Mutating a nanobody against ribosomal protein bL21

Our target was the bacterial large ribosomal subunit protein bL21.

Target sequence: MFAVIKTGGKQYRVATNDVITVEKLEAAAGESVTFPVLLLSGETTLVGAPLVEGASVTAEVVEQTRGEKVIAFKKRRRQNSRRKRGHRQDLTVVRITEIATA

Starting nanobody: EVQVVESGGGLVQPGGSLRLSCAASGFSSGVISDRIAWYRQAPGNQHERVAIINDDGSTYYPDSVKGRFTISRDNAKNTGYLQMNSLKSEDTAVYYCARLVQYEGRYYYDNYWGQGTQVTVSS

In silico complex, binder last:
Amino acid sequence: MFAVIKTGGKQYRVATNDVITVEKLEAAAGESVTFPVLLLSGETTLVGAPLVEGASVTAEVVEQTRGEKVIAFKKRRRQNSRRKRGHRQDLTVVRITEIATA
Amino acid sequence: EVQVVESGGGLVQPGGSLRLSCAASGFSSGVISDRIAWYRQAPGNQHERVAIINDDGSTYYPDSVKGRFTISRDNAKNTGYLQMNSLKSEDTAVYYCARLVQYEGRYYYDNYWGQGTQVTVSS
Repeated sequence: MFAVIKTGGKQYRVATNDVITVEKLEAAAGESVTFPVLLLSGETTLVGAPLVEGASVTAEVVEQTRGEKVIAFKKRRRQNSRRKRGHRQDLTVVRITEIATA
Repeated sequence: EVQVVESGGGLVQPGGSLRLSCAASGFSSGVISDRIAWYRQAPGNQHERVAIINDDGSTYYPDSVKGRFTISRDNAKNTGYLQMNSLKSEDTAVYYCARLVQYEGRYYYDNYWGQGTQVTVSS
């Protein structure tokens, strides 16, 4: 059985015990968060409009982390005298602990 | 800071009824959603979700309790209720209330759990 959840503007196909990295959540490591469900697939498939009512995905926060720097290059003219630049985004690692059905 | 407190558990005979309460306090400002869920766990078993009530009043129950349990809420008191009728020995468990709270600007729920209330159905 799997579910599709949306967090941080992205969708994730998840099963119990999956570990995923998402946009920053404000929960501490060891705490749990619950996501609404867009789709639930098991013996039957439930498609949300937009959400599957009564369904939920619970996850435990594993850690708060930062993503790798994103490096952008341009060649001389548009692309000349290019500089490496980095920027970082805050991310949260979670482990899926429960997929609950209606 | 946030407190969730269950009450109303106890000993009851088969076929009897109990009404559980789930009072919450201490939420930070900016709450836009507060879904109330009841879970139960008997020794040696996995937890089971037995009721949800959404903000719009819609409810969901698993087949194991459908028709016997009724969840309701009083938003003025920040309190949810679980009316349990036609109780059976297999309903014996610790019952936990969870408040799944969404704050403005977030796309997930923070889970706030109570300490649980014991329900024992014994002949």

Every structure and change in binding described here was predicted, and none was measured.

The first mutant carried Y107F and Y109F in the nanobody's CDR3, numbering straight along the chain. Its predicted affinity fell sharply. Y107 had rested against target T7 and G8, while Y109 paired its backbone with target T34 and lay against T34 and P36. With the hydroxyls gone, the nanobody could not be placed reliably. At least one hydroxyl probably mattered, though we could not say which. The starting design remained the current lead.

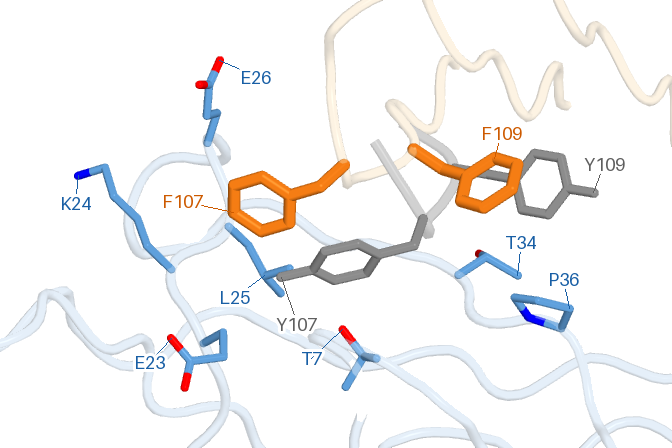
Y107F and Y109F laid onto the earlier pose near target T7, T34 and P36, with old side chains gray, new ones orange and target residues blue. The close-ups each come from a single predicted structure, whose polar contacts are dashed; the text counts only contacts that most of the models share.

Next came Y107G with N111E, also in CDR3, and our calculations indicated that the pair strongly disfavored complex formation. N111 had hydrogen-bonded to S32 and T34 on a target strand. No dependable complex emerged, but glutamate cannot donate hydrogen bonds as an amide does, and glycine removed the ring beside target T7 and G8. Either could have been responsible.

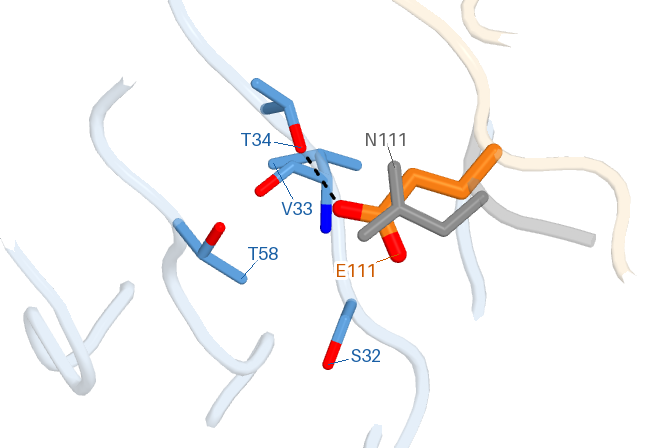
N111E beside target S32, V33, T34 and T58.

What N54H in CDR2 produced was much weaker predicted binding. The asparagine had only grazed target E53, yet with histidine there was no convincing binding mode. So faint a contact did not explain so large a loss.

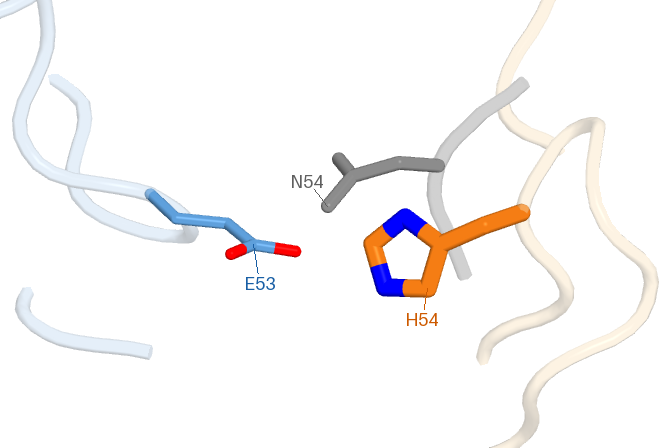
N54H beside target E53.

The CDR3 mutant with V101I and D110H behaved as an improved binder in the calculations. Position 101 made no lasting target contact with either side chain. D110 had merely brushed target V33, whereas H110 lay against E26 and A27 in a target loop and hydrogen-bonded to the E26 backbone. Replacing a carboxylate with a polar ring plausibly suited that acidic neighborhood, although neither mutation was tested alone. Both were carried forward in the current lead.

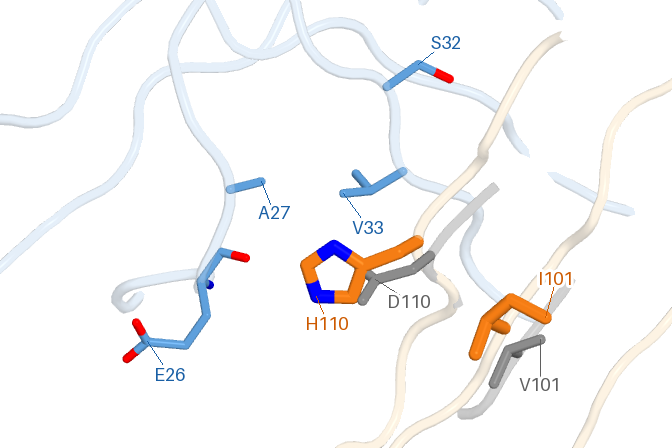
D110H and V101I with target E26, A27, S32 and V33.

Following V31A in CDR1 together with N111Y, the target was expected to be bound far less well than by the current lead. V31 had no stable contact, but N111 now sat closely along target S32, V33 and T34, pairing backbones with S32 and hydrogen-bonding to S32 and T34. The mutant gave no trustworthy complex. Tyrosine may have been too bulky there, though V31A could have contributed.

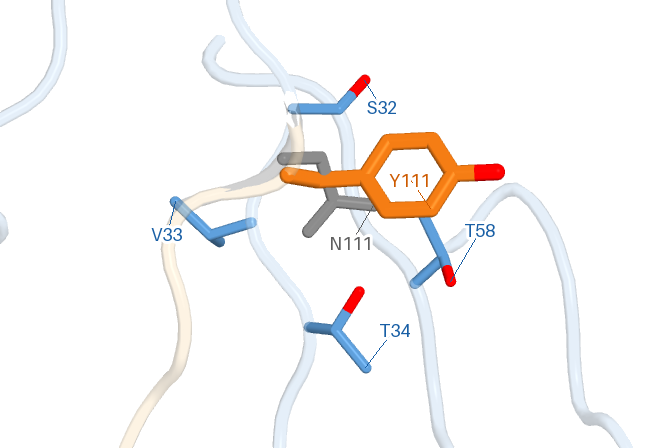
N111Y with target S32, V33, T34 and T58.

Then came Y60N in CDR2, and predicted affinity dropped steeply. The tyrosine had lain against E53 and G54 in another target loop, and with asparagine the nanobody found no settled position. This single mutation suggested that a small polar side chain could not replace the ring's broad surface.

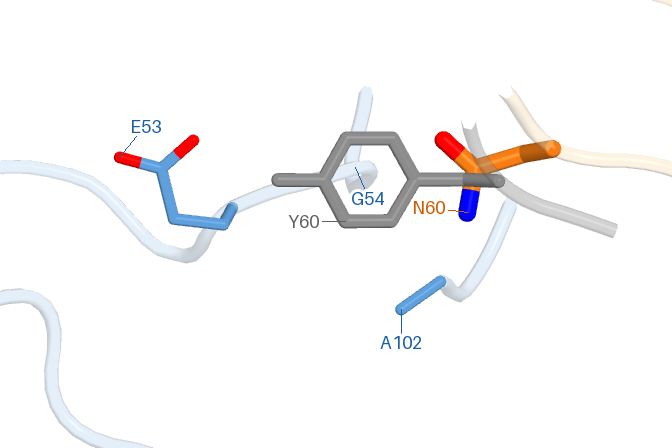
Y60N near target E53, G54 and A102.

For H110T with N111E, our calculations indicated that complex formation was heavily disfavored. The pair replaced both the histidine against target E26 and A27 and the amide bonded to target S32 and T34. There was no reliable structure to inspect, so lost packing and an unwelcome negative charge both remained possible causes.

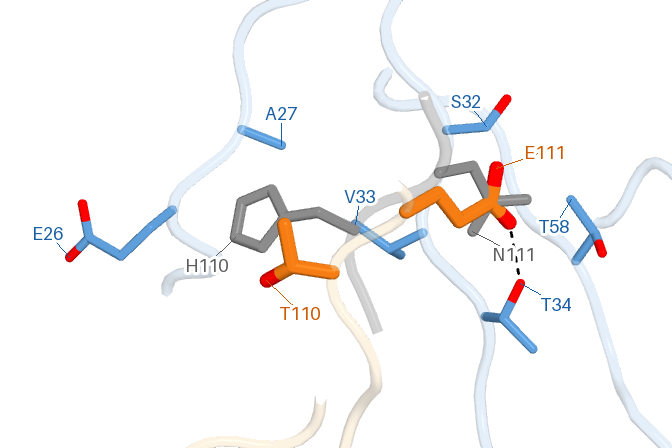
H110T and N111E with target E26, A27, S32 and T34.

What Y60D and Y107F produced together was far weaker modelled binding. In the current lead, Y107 only skimmed target P36, while Y60 covered target E53 and G54. An aspartate near E53 might have been repelled, but the mutant's placement was uncertain and the two effects could not be separated.

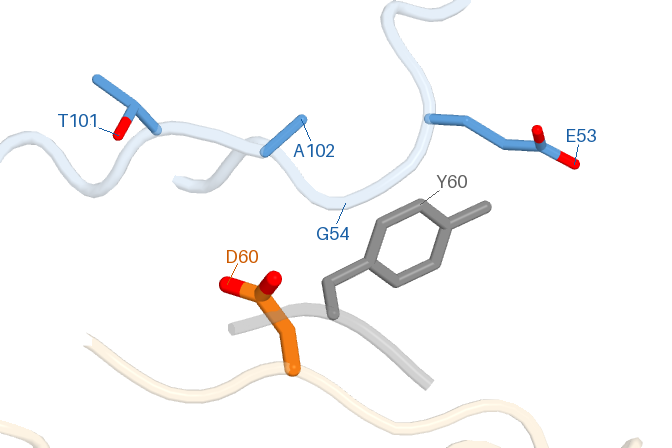
Y60D near target E53, G54, T101 and A102.

The mutant combining Y60H and Y108L was predicted to behave as a severely compromised binder. Y108, in CDR3, had nestled against the target's hydrophobic L25, V33 and F35 while hydrogen-bonding to the E26 backbone. Leucine is hydrophobic too, but shorter and without a hydroxyl, and histidine offered a smaller ring to target E53 and G54. With no credible complex, neither mutation could be singled out.

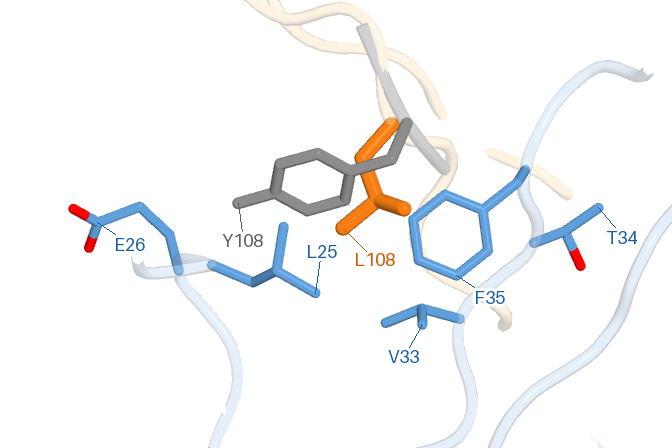
Y108L among target L25, E26, V33 and F35.

Following N111H, the target was predicted to be held less well than by the current lead. Histidine kept the backbone pairing with target S32 and a hydrogen bond to T34, and it reached T58. It gave up V33 and the bonds to the S32 side chain and T34 backbone. Elsewhere, nanobody Y107 gained hydrogen bonds to target T7 and G8, yet the mutant still lost out. Perhaps the ring fitted this strand less comfortably than a compact side chain.

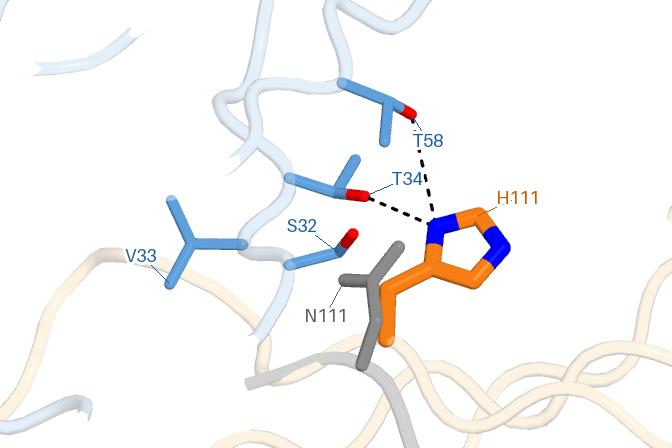
N111H beside target S32, V33, T34 and T58.

With Y60R, computed affinity worsened. Arginine preserved the packing against target E53 and G54, reached A102 and even formed a salt bridge with E53. However, the nanobody's framework residue R49 lost its hold on target S56 and A100, and N111 lost a hydrogen bond to target S32. An attractive local charge pair apparently did not repay the disruption elsewhere.

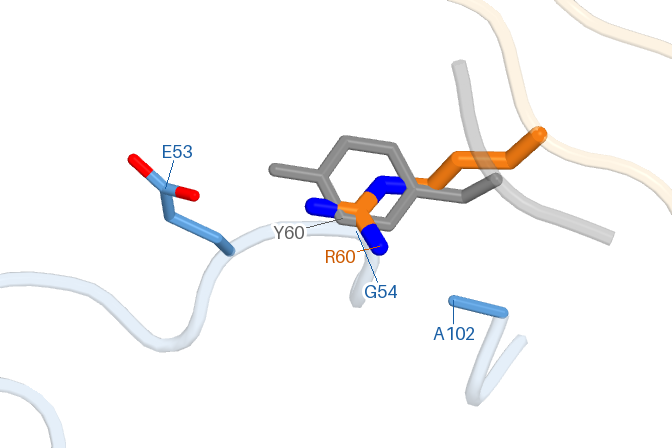
Y60R with target E53, G54 and A102.

Our calculations indicated that Y60L disfavored complex formation. Leucine still touched target E53 and G54, but R49 again let go of target S56 and A100, and framework Y39 lost its hydrogen bond to target E98. Leucine and arginine both cost less than asparagine, suggesting that their nonpolar surface partly replaced tyrosine's, while the full ring seated the neighboring framework better.

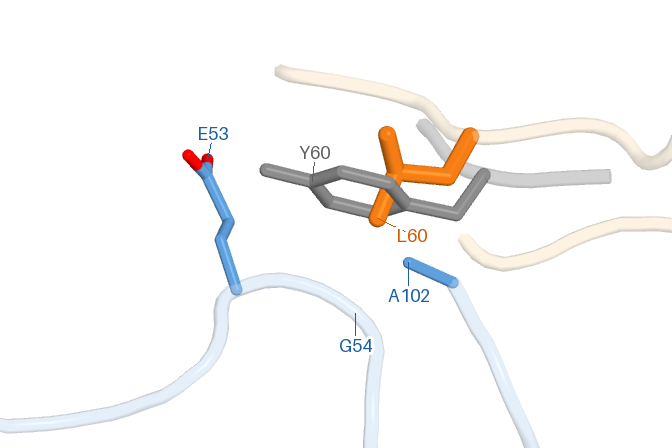
Y60L with target E53, G54 and A102.

What N111T produced was tighter predicted binding. Threonine retained the backbone pairing and packing with target S32 and a hydrogen bond to T34. It shed asparagine's other contacts, much as histidine had, and nanobody Y39 lost its bond to target E98, so the contacts alone did not explain the gain. A small, beta-branched residue may have favored the extended backbone needed to lie alongside a strand. N111T joined V101I and D110H in the current lead.

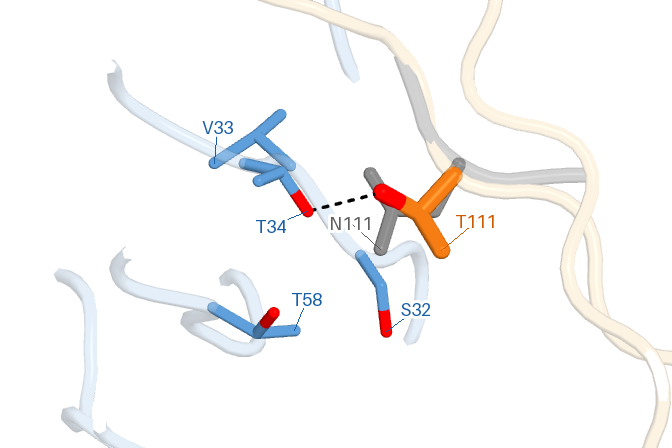
N111T beside target S32, V33, T34 and T58.

The Y108N mutant behaved, in the calculations, as a badly compromised binder. Tyrosine's packing against target L25, V33 and F35 and its bond to the E26 backbone gave way to no well-defined complex. Here position 108 changed alone, and the likely lesson was that a short amide could not cover this hydrophobic patch.

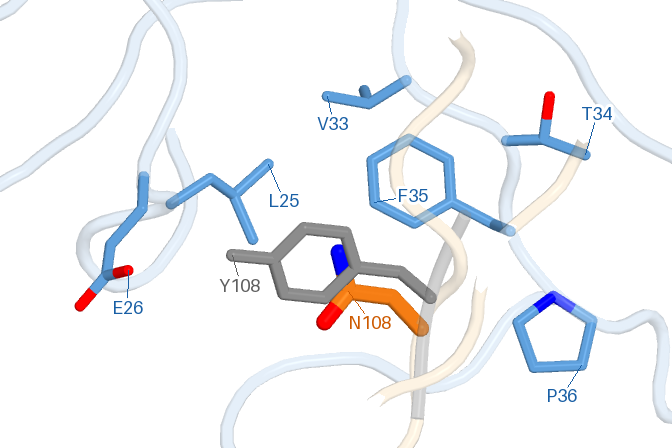
Y108N among target L25, E26, V33 and F35.

Following Y107V and Y108R, the target was expected to be bound much more weakly than by the current lead. In that lead, Y107 leaned on target T7 and hydrogen-bonded to it and to the G8 backbone. Valine's side chain could make no such bonds, and arginine brought a charge to the position facing target L25, V33 and F35. Either might explain why no clear binding arrangement appeared.

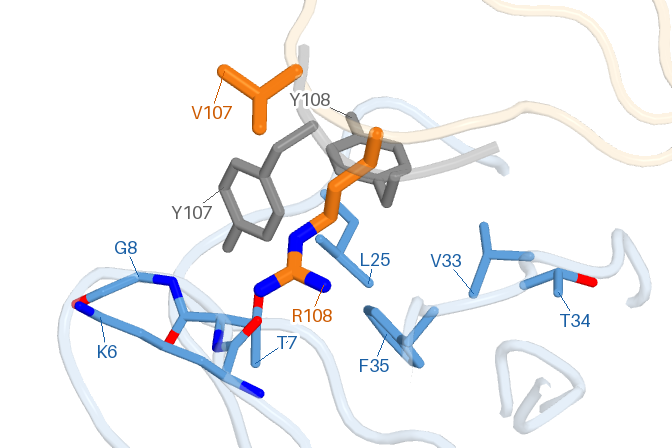
Y107V and Y108R laid onto the earlier pose near target T7, G8, L25, V33 and F35.

Next were V31I in CDR1 and Y103R in CDR3, and predicted affinity improved. Neither position touched the target consistently, before or after. Nanobody H110, however, exchanged its hydrogen bond to the target's E26 backbone for one to E31, and nanobody E1 came close to that same glutamate, a potentially repulsive pairing. The benefit may have been indirect, through loop shape or overall charge, and could not be assigned to either mutation. Both entered the current lead.

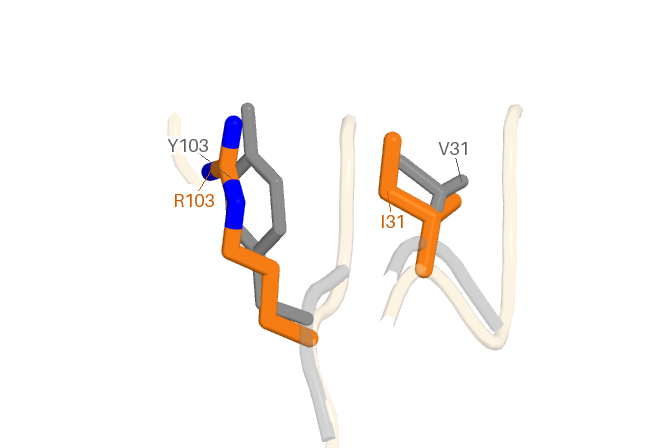
V31I and Y103R, with no target residue near enough to be drawn.

Y60D and Y107F then came up again on this new background, and our calculations indicated that they strongly disfavored complex formation. Y60 had by now been hydrogen-bonding to target E53 and lying against E53, G54 and A102, whereas aspartate hardly reached G54 and A102. F107 still rested on target T7 but lost the hydrogen bonds to T7 and G8, as expected without a hydroxyl. Both sites gave up contacts, so both may have contributed.

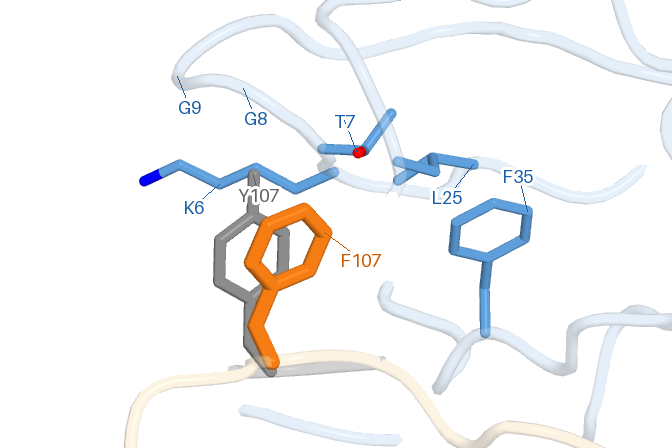
Y107F near target K6, T7, G8 and G9.

What Y60D with T111K produced was far weaker predicted binding. The tyrosine against target E53, G54 and A102 became a short acid, and the compact threonine beside target S32 and T34 became long and charged. Either could have spoiled the fit, but the modelled complex was too uncertain to show how, and the current lead stood.

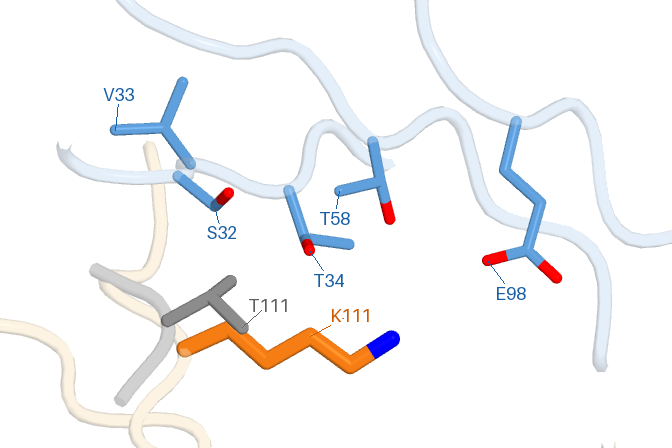
T111K with target S32, T34, T58 and E98.

The best design overall therefore carried V31I, V101I, Y103R, D110H and N111T. It was predicted to bind far better than the starting nanobody, with a confidently modelled interface.

Final sequence: EVQVVESGGGLVQPGGSLRLSCAASGFSSGIISDRIAWYRQAPGNQHERVAIINDDGSTYYPDSVKGRFTISRDNAKNTGYLQMNSLKSEDTAVYYCARLIQREGRYYYHTYWGQGTQVTVSS

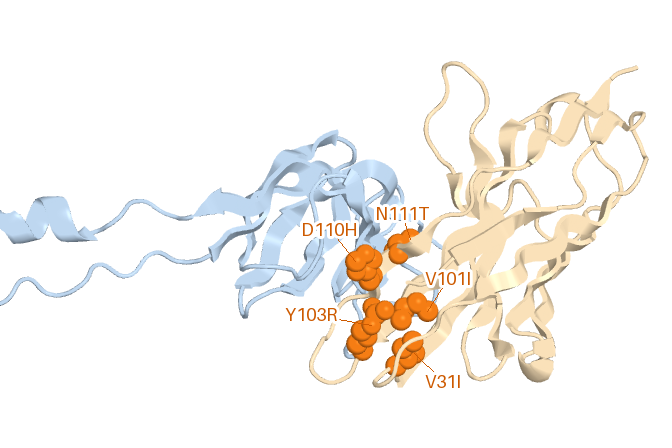
The whole final complex, with the target pale blue, the nanobody pale orange and side chains that differ from the start as orange spheres.

So what did this target want from a binder? The predictions favored a CDR3 running alongside the target strand from S32 to T34, with backbone pairing from nanobody positions 109 and 111. At 111 they preferred compact, polar threonine over asparagine, and asparagine over histidine. They favored tyrosine at 108 for the target's L25, V33 and F35 patch, and at 60 for its E53 and G54 loop, supported by framework R49 at target S56 and A100. Tyrosine at 107 and histidine at 110 supplied hydrogen bonds, although the evidence for them, as for I31, I101 and R103, came only from paired mutations.

The predictions argued against replacing the interface tyrosines, especially with small polar residues, and against histidine at nanobody position 54. Every mutant with a bulky or charged residue at 111 also fared worse. Overall, they favored keeping the aromatic contacts and the strand pairing intact over adding a salt bridge at the expense of neighboring contacts.